# Editing a nanobody against a Bet v I/Major latex protein domain

The target is a Bet v I/Major latex protein domain-containing protein from Pentapetalae.

Target sequence: MALAIQSTEISGDGGAGTISQINFAEGSQVKFIKNRVDELDEKNFWFKYSLIEGDGMMDKLENITYEVKLESTADGGSINKMTSTYHTKGDFVLTEEEIRAGKEKVLAMYKVGEAYLLQNPDAYA

Starting nanobody, numbered sequentially along the chain: QVQLQESGGGLEQPGGSLRLSCATSGVSASKVDVGWYRQAPGKQRELVATFLIGGMLLYADFVEGRFTISRDNAKNTVYLQMNGLRPEDTAVYYCHADRFLDEENIGYSYWGQGTQVTVSS

This is the structural model for those sequences.
């Protein structure tokens, strides 16, 4: 099964407040996702952004916020520490089973957002 | 420790084809999200195609159906079949692997050294 990006739409300069919409080709299980850059701290290789719309998000969720810290290590590897926070609609509460069942899709959509919103060559080298 | 080695780059004519290979070691290729990025001179590194967790594939919009990512788990190798090459595909192509820990949402990212693809204008 494949996702193919059909188009992207970006509103903003890449800093806080930037909105990115990624549209996928017909036949994909996910039609689009929309991300917002919440905060960037380039000096510390730290950033925060949110998945705010898209059919890759669980029905009970209003958004998912990702906080990411990137660190290089002396042995040539890197540590990309990501923490996700689920924000539910109204009074909804996700069970541990629901979180586990949705985790693969959440991580896949994180990687899509990472690729298009927060390109940082130092974090990948 | 995960190690990545790219091969298969070279010089090609417009409309031609190349197949890039990324051999992985230190982890099964099926246990990491392996993908291809590229960087042209003076540009930022950009996604080309990648496997995602759960076995999904992702392609960038400029691929337009011309490239296909695949893998051979017996060889621990991920491929990028590049057809219909254009001069704007000229770049260094990097293999990239993410490994996420189940419990803590901690990832390790690994990059290869890159392989040059040049499409004559």
């Amino acid at each position: 099964m494949a996702l193919a990006i059909q188009s992207t739409e970006i509103s903003g300069d890449g800093g806080a407040g930037t909105i990115s919409q990624i549209n996928f080709a017909e036949g994909s299980q996910v039609k689009f996702i929309k991300n917002r850059v919440d905060e960037l701290d380039e000096k510390n290789f730290w950033f925060k952004y949110s998945l705010i719309e898209g059919d890759g998000m669980m029905d009970k969720l209003e958004n998912i916020t990702y906080e990411v810290k990137l660190e290089s290590t002396a042995d040539g590897g890197s540590i990309n520490k990501m923490t996700s926070t689920y924000h539910t609609k109204g009074d909804f509460v996700l069970t541990e089973e629901e979180i586990r069942a949705g985790k693969e899709k959440v991580l896949a959509m994180y990687k899509v957002g990472e690729a298009y919103l927060l390109q940082n060559p130092d974090a990948y080298a | 420790q995960v190690q990545l080695q790219e091969s298969g780059g070279g010089l090609e004519q417009p409309g031609g084809s190349l197949r890039l290979s990324c051999a992985t070691s230190g982890v099964s290729a099926s246990k990491v999200d392996v993908g291809w990025y590229r960087q042209a001179p003076g540009k930022q590194r950009e996604l080309v195609a990648t496997f995602l967790i759960g076995g999904m594939l992702l392609y960038a919009d400029f691929v337009e159906g011309r490239f296909t990512i695949s893998r051979d788990n017996a060889k621990n190798t991920v491929y990028l079949q590049m057809n219909g090459l254009r001069p704007e595909d000229t770049a260094v192509y990097y293999c990239h692997a993410d490994r996420f820990l189940d419990e803590e949402n901690i990832g390790y990212s690994y990059w290869g050294q890159g392989t040059q693809v040049t499409v004559s204008s």

Every structure and every effect on binding described here comes from computational prediction, not from measurement.

## CDR3 and the target strand

What does L52M/I53L/G107Y/Y108V do to the starting design, our first reference?

Prediction: Modelled binding is essentially unchanged. In CDR3, Y107 keeps glycine's backbone hydrogen bond to target N80 and adds packing against target N80 and Y110, while V108 still rests on target I79. In CDR2, M52 keeps leucine's partners, but L53 loses target E104 and L107. Gains and losses may cancel, and the reference stays.

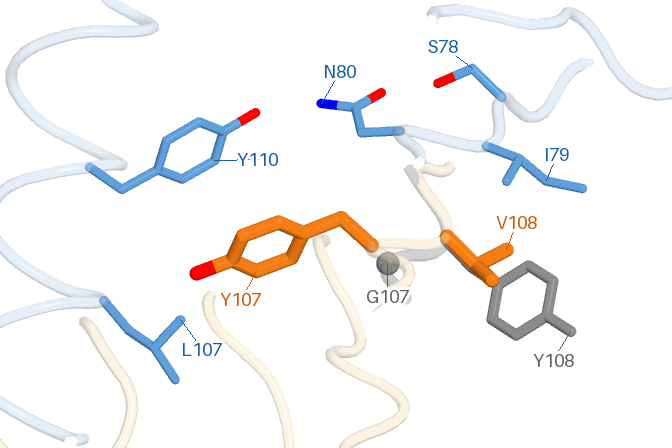
G107Y/Y108V near target I79, N80 and Y110, with old side chains in gray, new ones in orange and target residues in blue. Only one of the repeated predictions is pictured each time, with dashes for its possible hydrogen bonds; the text goes by what most predictions agree on, which may be fewer bonds.

How does I53L/S109N fare?

Prediction: The computed effect is neutral, so neither edit is kept. Like serine, N109 bonds to target S78, and its longer amide also reaches target N80. L53 holds target L107 but loses target E104.

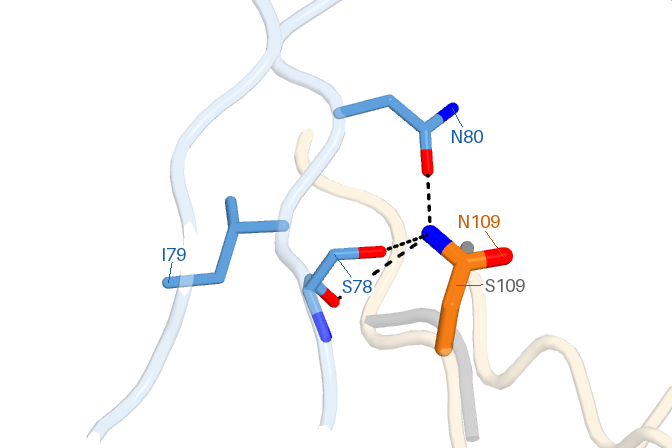
S109N beside target S78, I79 and N80.

What about swapping acids with D98E/E104D?

Prediction: The modelled interface is about as good as before, and the reference stands. E98 preserves the salt bridge to target K111 and adds a hydrogen bond to target N80, but remains near the like charge of target E114. Binder residue 104 only grazes target M82 either way.

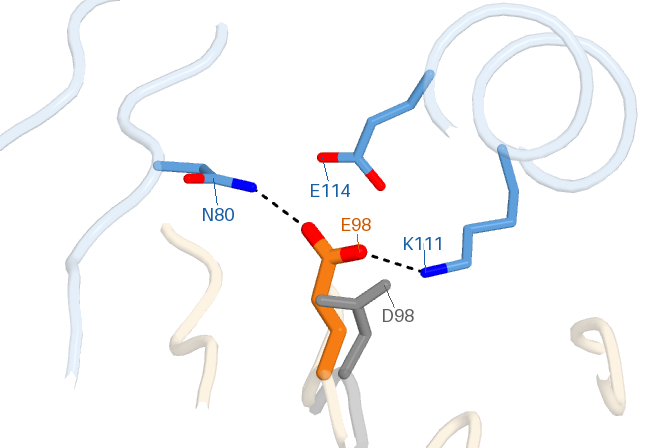
D98E among target N80, K111 and E114.

What follows from I53T/G55E/G107S/S109A?

Prediction: The modelled interface improves, and this variant becomes the reference. CDR3 slides along the target strand: residue 107 moves its backbone pairing from target N80 to M82, and residue 109 moves from target S78 to N80. T53 keeps isoleucine's partners, and residue 55 still only brushes target M1. The new alignment may explain the gain, though no edit is isolated.

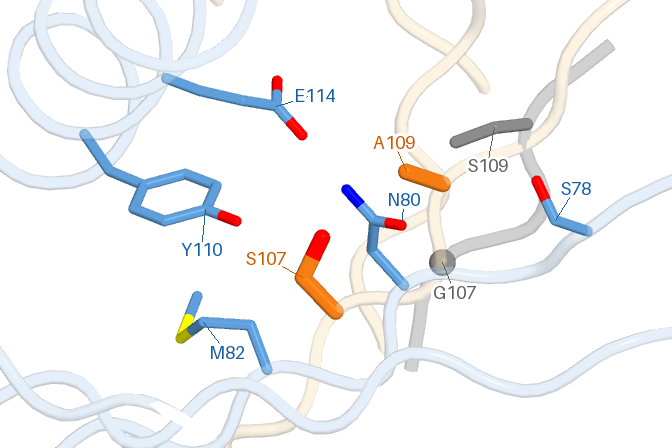
S109A/G107S along target S78, N80 and M82.

How does L57I/D98Q/N105T/A109N compare?

Prediction: Computed binding holds level, and the edits are dropped. I57 retains the backbone pairing with target M1 and L3. T105 moves from target S84 to M82, and N109 pairs with target S78. Uncharged Q98 gives up the salt bridge to target K111, so that bridge is either dispensable here or compensated.

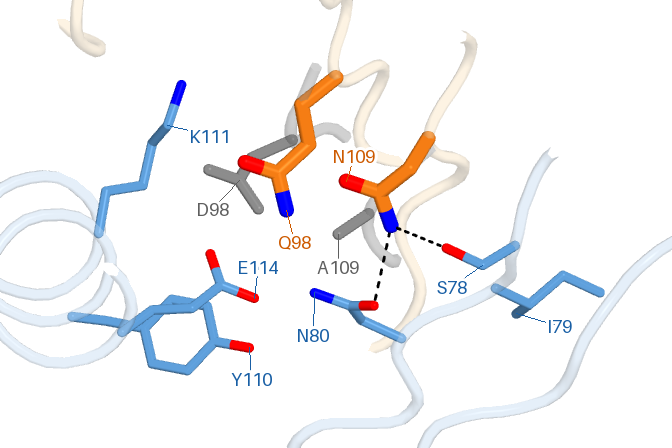
A109N/D98Q with target S78, N80, K111 and E114.

## Between the target's first strand and its helix

What happens with F51L/L58Y/S107N/Y108A?

Prediction: The predicted effect is strongly negative, and no reliable pose emerges. In the reference, binder L58 sits among hydrophobic target L3, I5, F24 and V112, and binder Y108 covers target I79 and K81. Tyrosine might crowd the first site and alanine leave the second bare, but neither explanation can be confirmed.

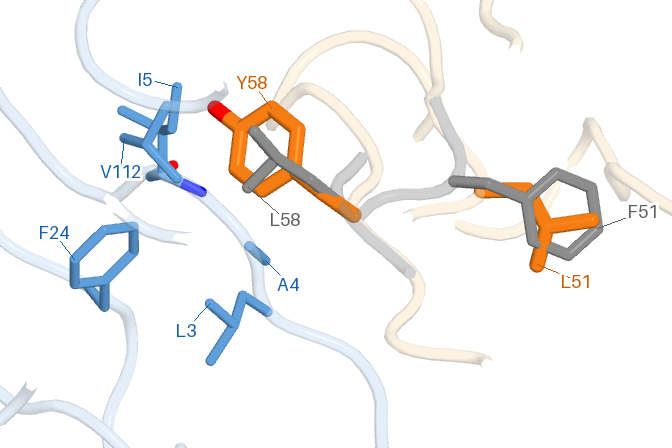
L58Y/F51L laid onto the reference pose, near target L3, I5, F24 and V112.

What is the effect of D33Q/H96Y?

Prediction: Modelled binding is reduced. In CDR1, D33 packs against and hydrogen-bonds with target K111, whereas Q33 finds no lasting partner. Residue 96 stays at the fringe with either ring. Losing the lysine contact is a plausible cause, although H96Y may contribute.

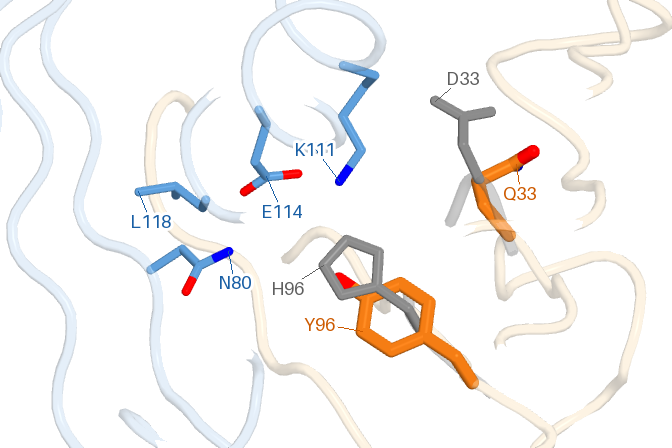
H96Y/D33Q around target K111, E114 and L118.

Where does M56L/L58D/H96Y/D98Q lead?

Prediction: This combination is computed to be unfavorable. The pose shifts, D58 loses all of leucine's hydrophobic contacts, and Q98 loses the salt bridge to target K111. Residues 56 and 96 make little contact before or after. A short carboxylate is costly to bury, so it probably suits the oily patch poorly.

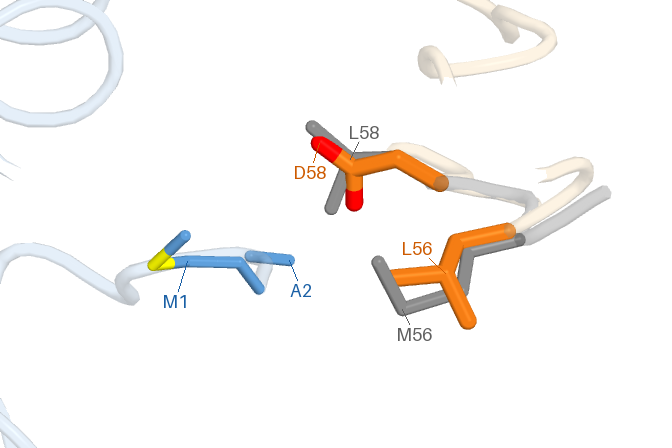
L58D/M56L near target M1 and A2, with the old binder laid onto the new pose.

And T53N/L58K/D98E/Y110L?

Prediction: Predicted binding is about the same, leaving the reference in place. K58 keeps only target I5, perhaps through lysine's long hydrocarbon stem. N53 hydrogen-bonds to target K111 as E98 loses its salt bridge, and L110 trades target I79 for G77. In the shifted pose, framework Y37 and R45 bond to the backbone of target A115 and L118, which may offset the losses.

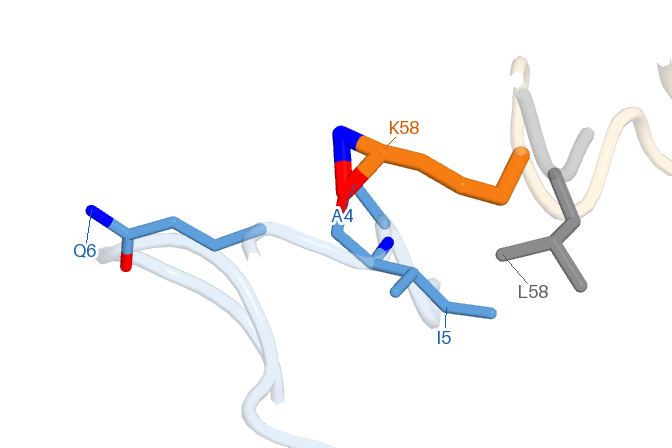
L58K near target A4, I5 and Q6, with the old binder laid onto the new pose.

What comes of T53L/A109N?

Prediction: The predicted effect is positive, making this the new reference. T53 touched target E104 and L107, whereas L53 lies across target L107, A108 and K111, whose nonpolar carbons should suit leucine. N109 moves its pairing from target N80 to S78, adding a side-chain hydrogen bond. The pose shifts, bringing framework Y37, R45 and L47 against target A115, L118 and Q119.

L53 and N109 together were neutral in the starting design, so their value appears to depend on binder E55, S107 or both.

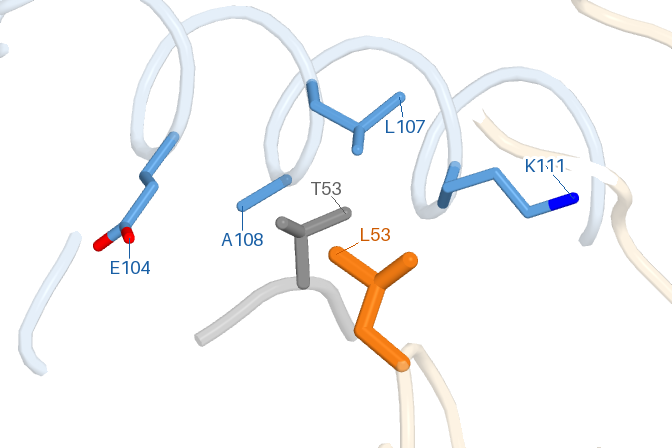
T53L against target E104, L107, A108 and K111.

## CDR2 and CDR3 around the helix

How does the interface respond to L52W/L53E/N105M/Y108V?

Prediction: The modelled interface deteriorates sharply, with no dependable placement of the nanobody. In the reference, binder L52 and L53 cover the helix around target K111. A bulky indole and an acid could disrupt that fit, though the CDR3 edits, facing target M82 and I79, could also matter.

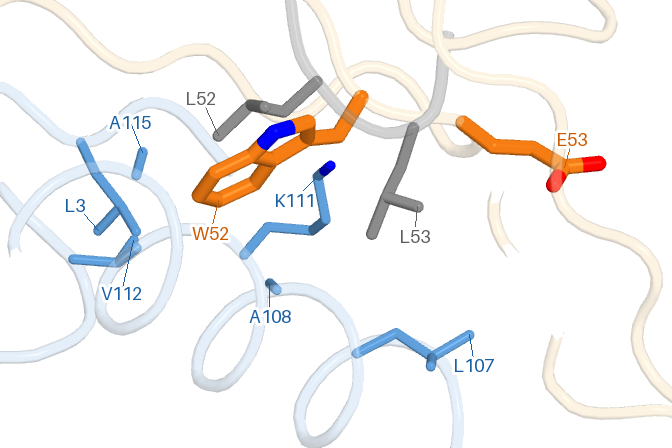
L52W/L53E with target L107, A108, K111 and V112.

What does L52Y/S107I change?

Prediction: Predicted binding is greatly reduced. Binder S107 was hydrogen-bonding to target K111 and E114 while its backbone paired with target N80, linking helix and strand. Isoleucine keeps the pairing but has no hydroxyl for the helix. Y52 exchanges target V112 for A108, and the hydrogen bonds from framework Y37 and R45 disappear.

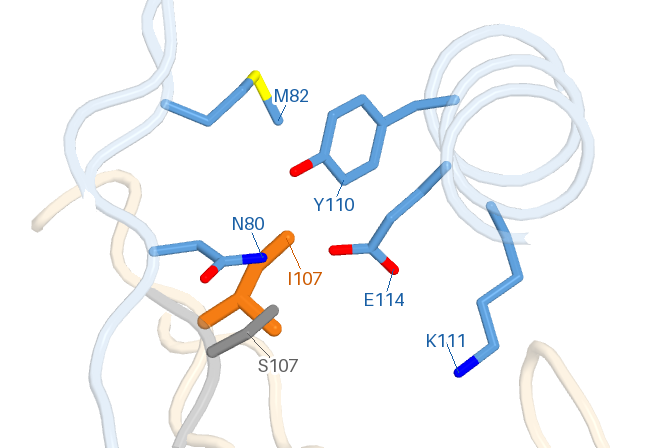
S107I among target N80, Y110, K111 and E114.

What about adding aromatic bulk with H96Y/N105F?

Prediction: The pair is computed to be unfavorable. Y96 still leans on target L118, and F105 keeps both backbone pairing and packing with target M82. Binder I106 loses target K81, but the contacts offer no clear explanation.

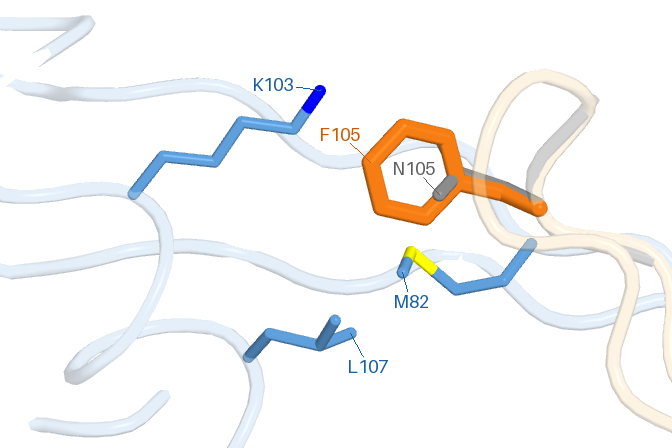
N105F near target M82, K103 and L107.

How does S107G/Y108K turn out?

Prediction: The computed effect is large and negative. G107 still pairs with target N80, and K108 replaces tyrosine against target I79. However, serine's bonds to target K111 and E114 vanish, along with framework hydrogen bonds to the helix. This again suggests a role for the hydroxyl, without ruling out Y108K.

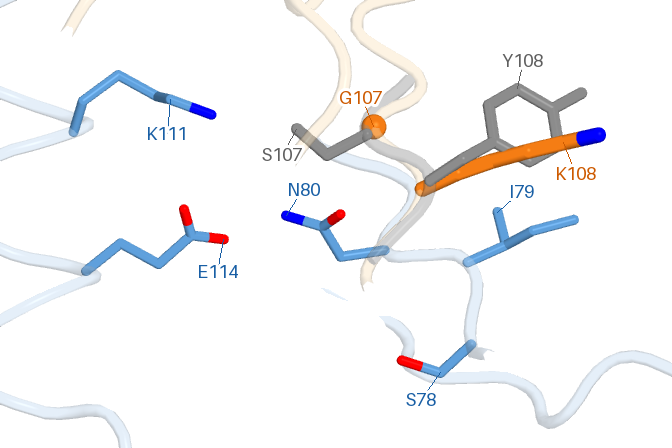
S107G/Y108K beside target I79, N80, K111 and E114.

What results from L52W/M56K/D98N/Y110H?

Prediction: Expected binding falls steeply, and the pose is too uncertain to interpret. The edits enlarge residue 52 beside the helix, put a charge where M56 touched target L3 and A108, and neutralize the acid paired with target K111. Any of these could contribute, while binder Y110 had little contact to lose.

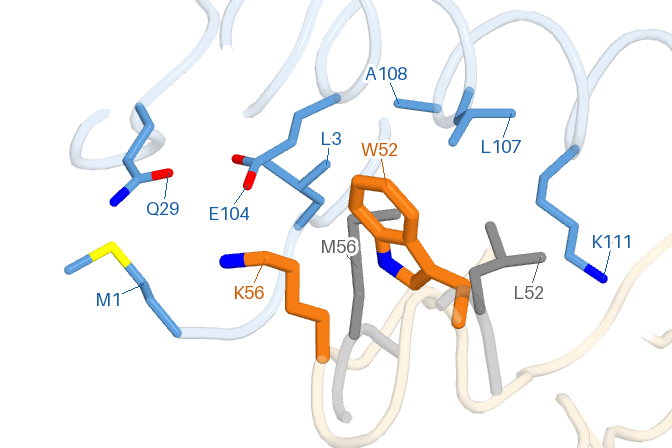
L52W/M56K with target L3, A108 and K111.

## CDR2 along the target's N-terminus

What does L58T/D98Y do?

Prediction: It is computed to be highly unfavorable. Smaller, more polar T58 retains target I5 but loses target L3 and V112. Y98 trades the salt bridge with target K111 for packing and a hydrogen bond with target E114, apparently too little to compensate.

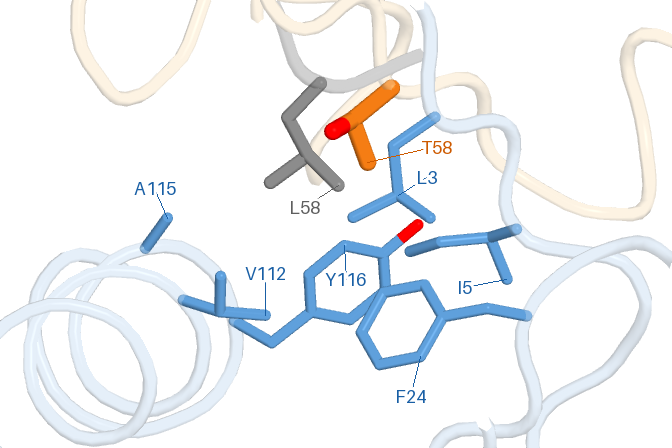
L58T among target L3, I5, F24 and V112.

How does Y59V/D98E/E104D/I106S compare with the reference?

Prediction: The modelled interface deteriorates severely. V59 keeps its backbone bonds to target L3 and I5, E98 keeps the salt bridge, and S106 still touches target K81. D104 loses its bond to that lysine. The damage may be partly indirect, since unedited binder S107 and N109 both lose side-chain hydrogen bonds.

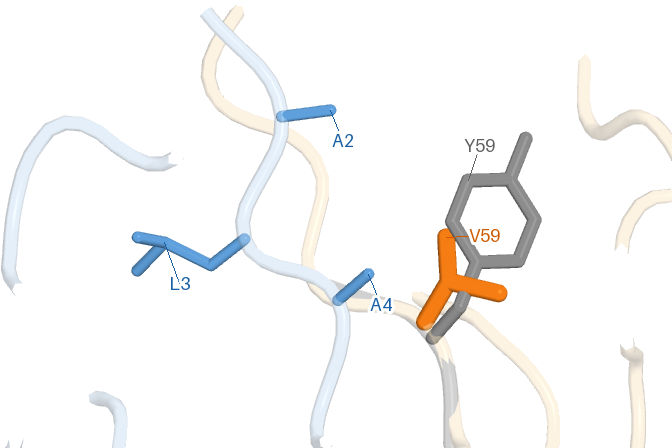
Y59V alongside target A2, L3 and A4.

What is the outcome of L52N/L58V/N109S/Y110F?

Prediction: Modelled binding is much reduced. N52 hydrogen-bonds to target K111 but leaves target V112, and shorter V58 no longer reaches target I5. S109 pairs with target N80 instead of S78, and F110 settles on target I79. The shifted pose loses the helix bonds from framework Y37 and R45, which may compound the thinner packing.

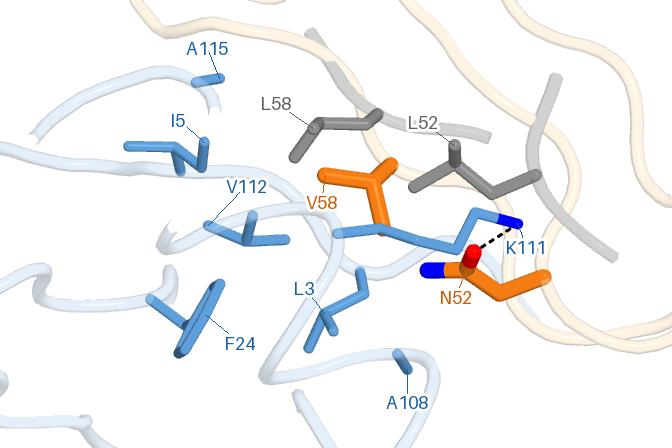
L58V/L52N near target L3, I5, K111 and V112.

## What this target wants from a binder

The best design carries I53L/G55E/G107S/S109N relative to the start. Its predicted binding is greatly improved, with moderate confidence in the modelled interface.

Final sequence: QVQLQESGGGLEQPGGSLRLSCATSGVSASKVDVGWYRQAPGKQRELVATFLLGEMLLYADFVEGRFTISRDNAKNTVYLQMNGLRPEDTAVYYCHADRFLDEENISYNYWGQGTQVTVSS

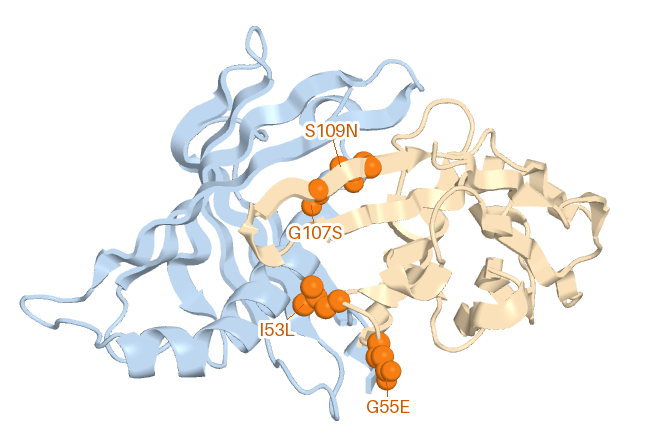
The final complex, with the target in pale blue, the binder in pale orange and side chains that differ from the start as orange spheres.

The predictions favor a binder that pairs its backbone with two target strands and packs against the helix. CDR2 residues 57, 59 and 61 follow target M1, L3 and I5, while CDR3 residues 105, 107 and 109 follow target M82, N80 and S78. Framework Y37, R45 and L47 hold the helix at target A115, L118 and Q119.

In CDR2, the favored side chains are medium-sized and hydrophobic: leucines at 52 and 53 for the helix, and at 58 for target L3, I5 and V112. In CDR3, they are a small hydroxyl at 107 for target K111 and E114, and an amide at 109 for target S78. Binder D98 supplies a salt bridge to target K111, although some variants lose it at no net predicted cost.

The predictions argue against aromatics or asparagine at binder position 52, tyrosine at 96, and replacing S107. They also disfavor short or aromatic side chains at 58, where lysine is tolerated in a shifted pose. Every variant combines edits, so these preferences remain inferences, and they can change with the pose.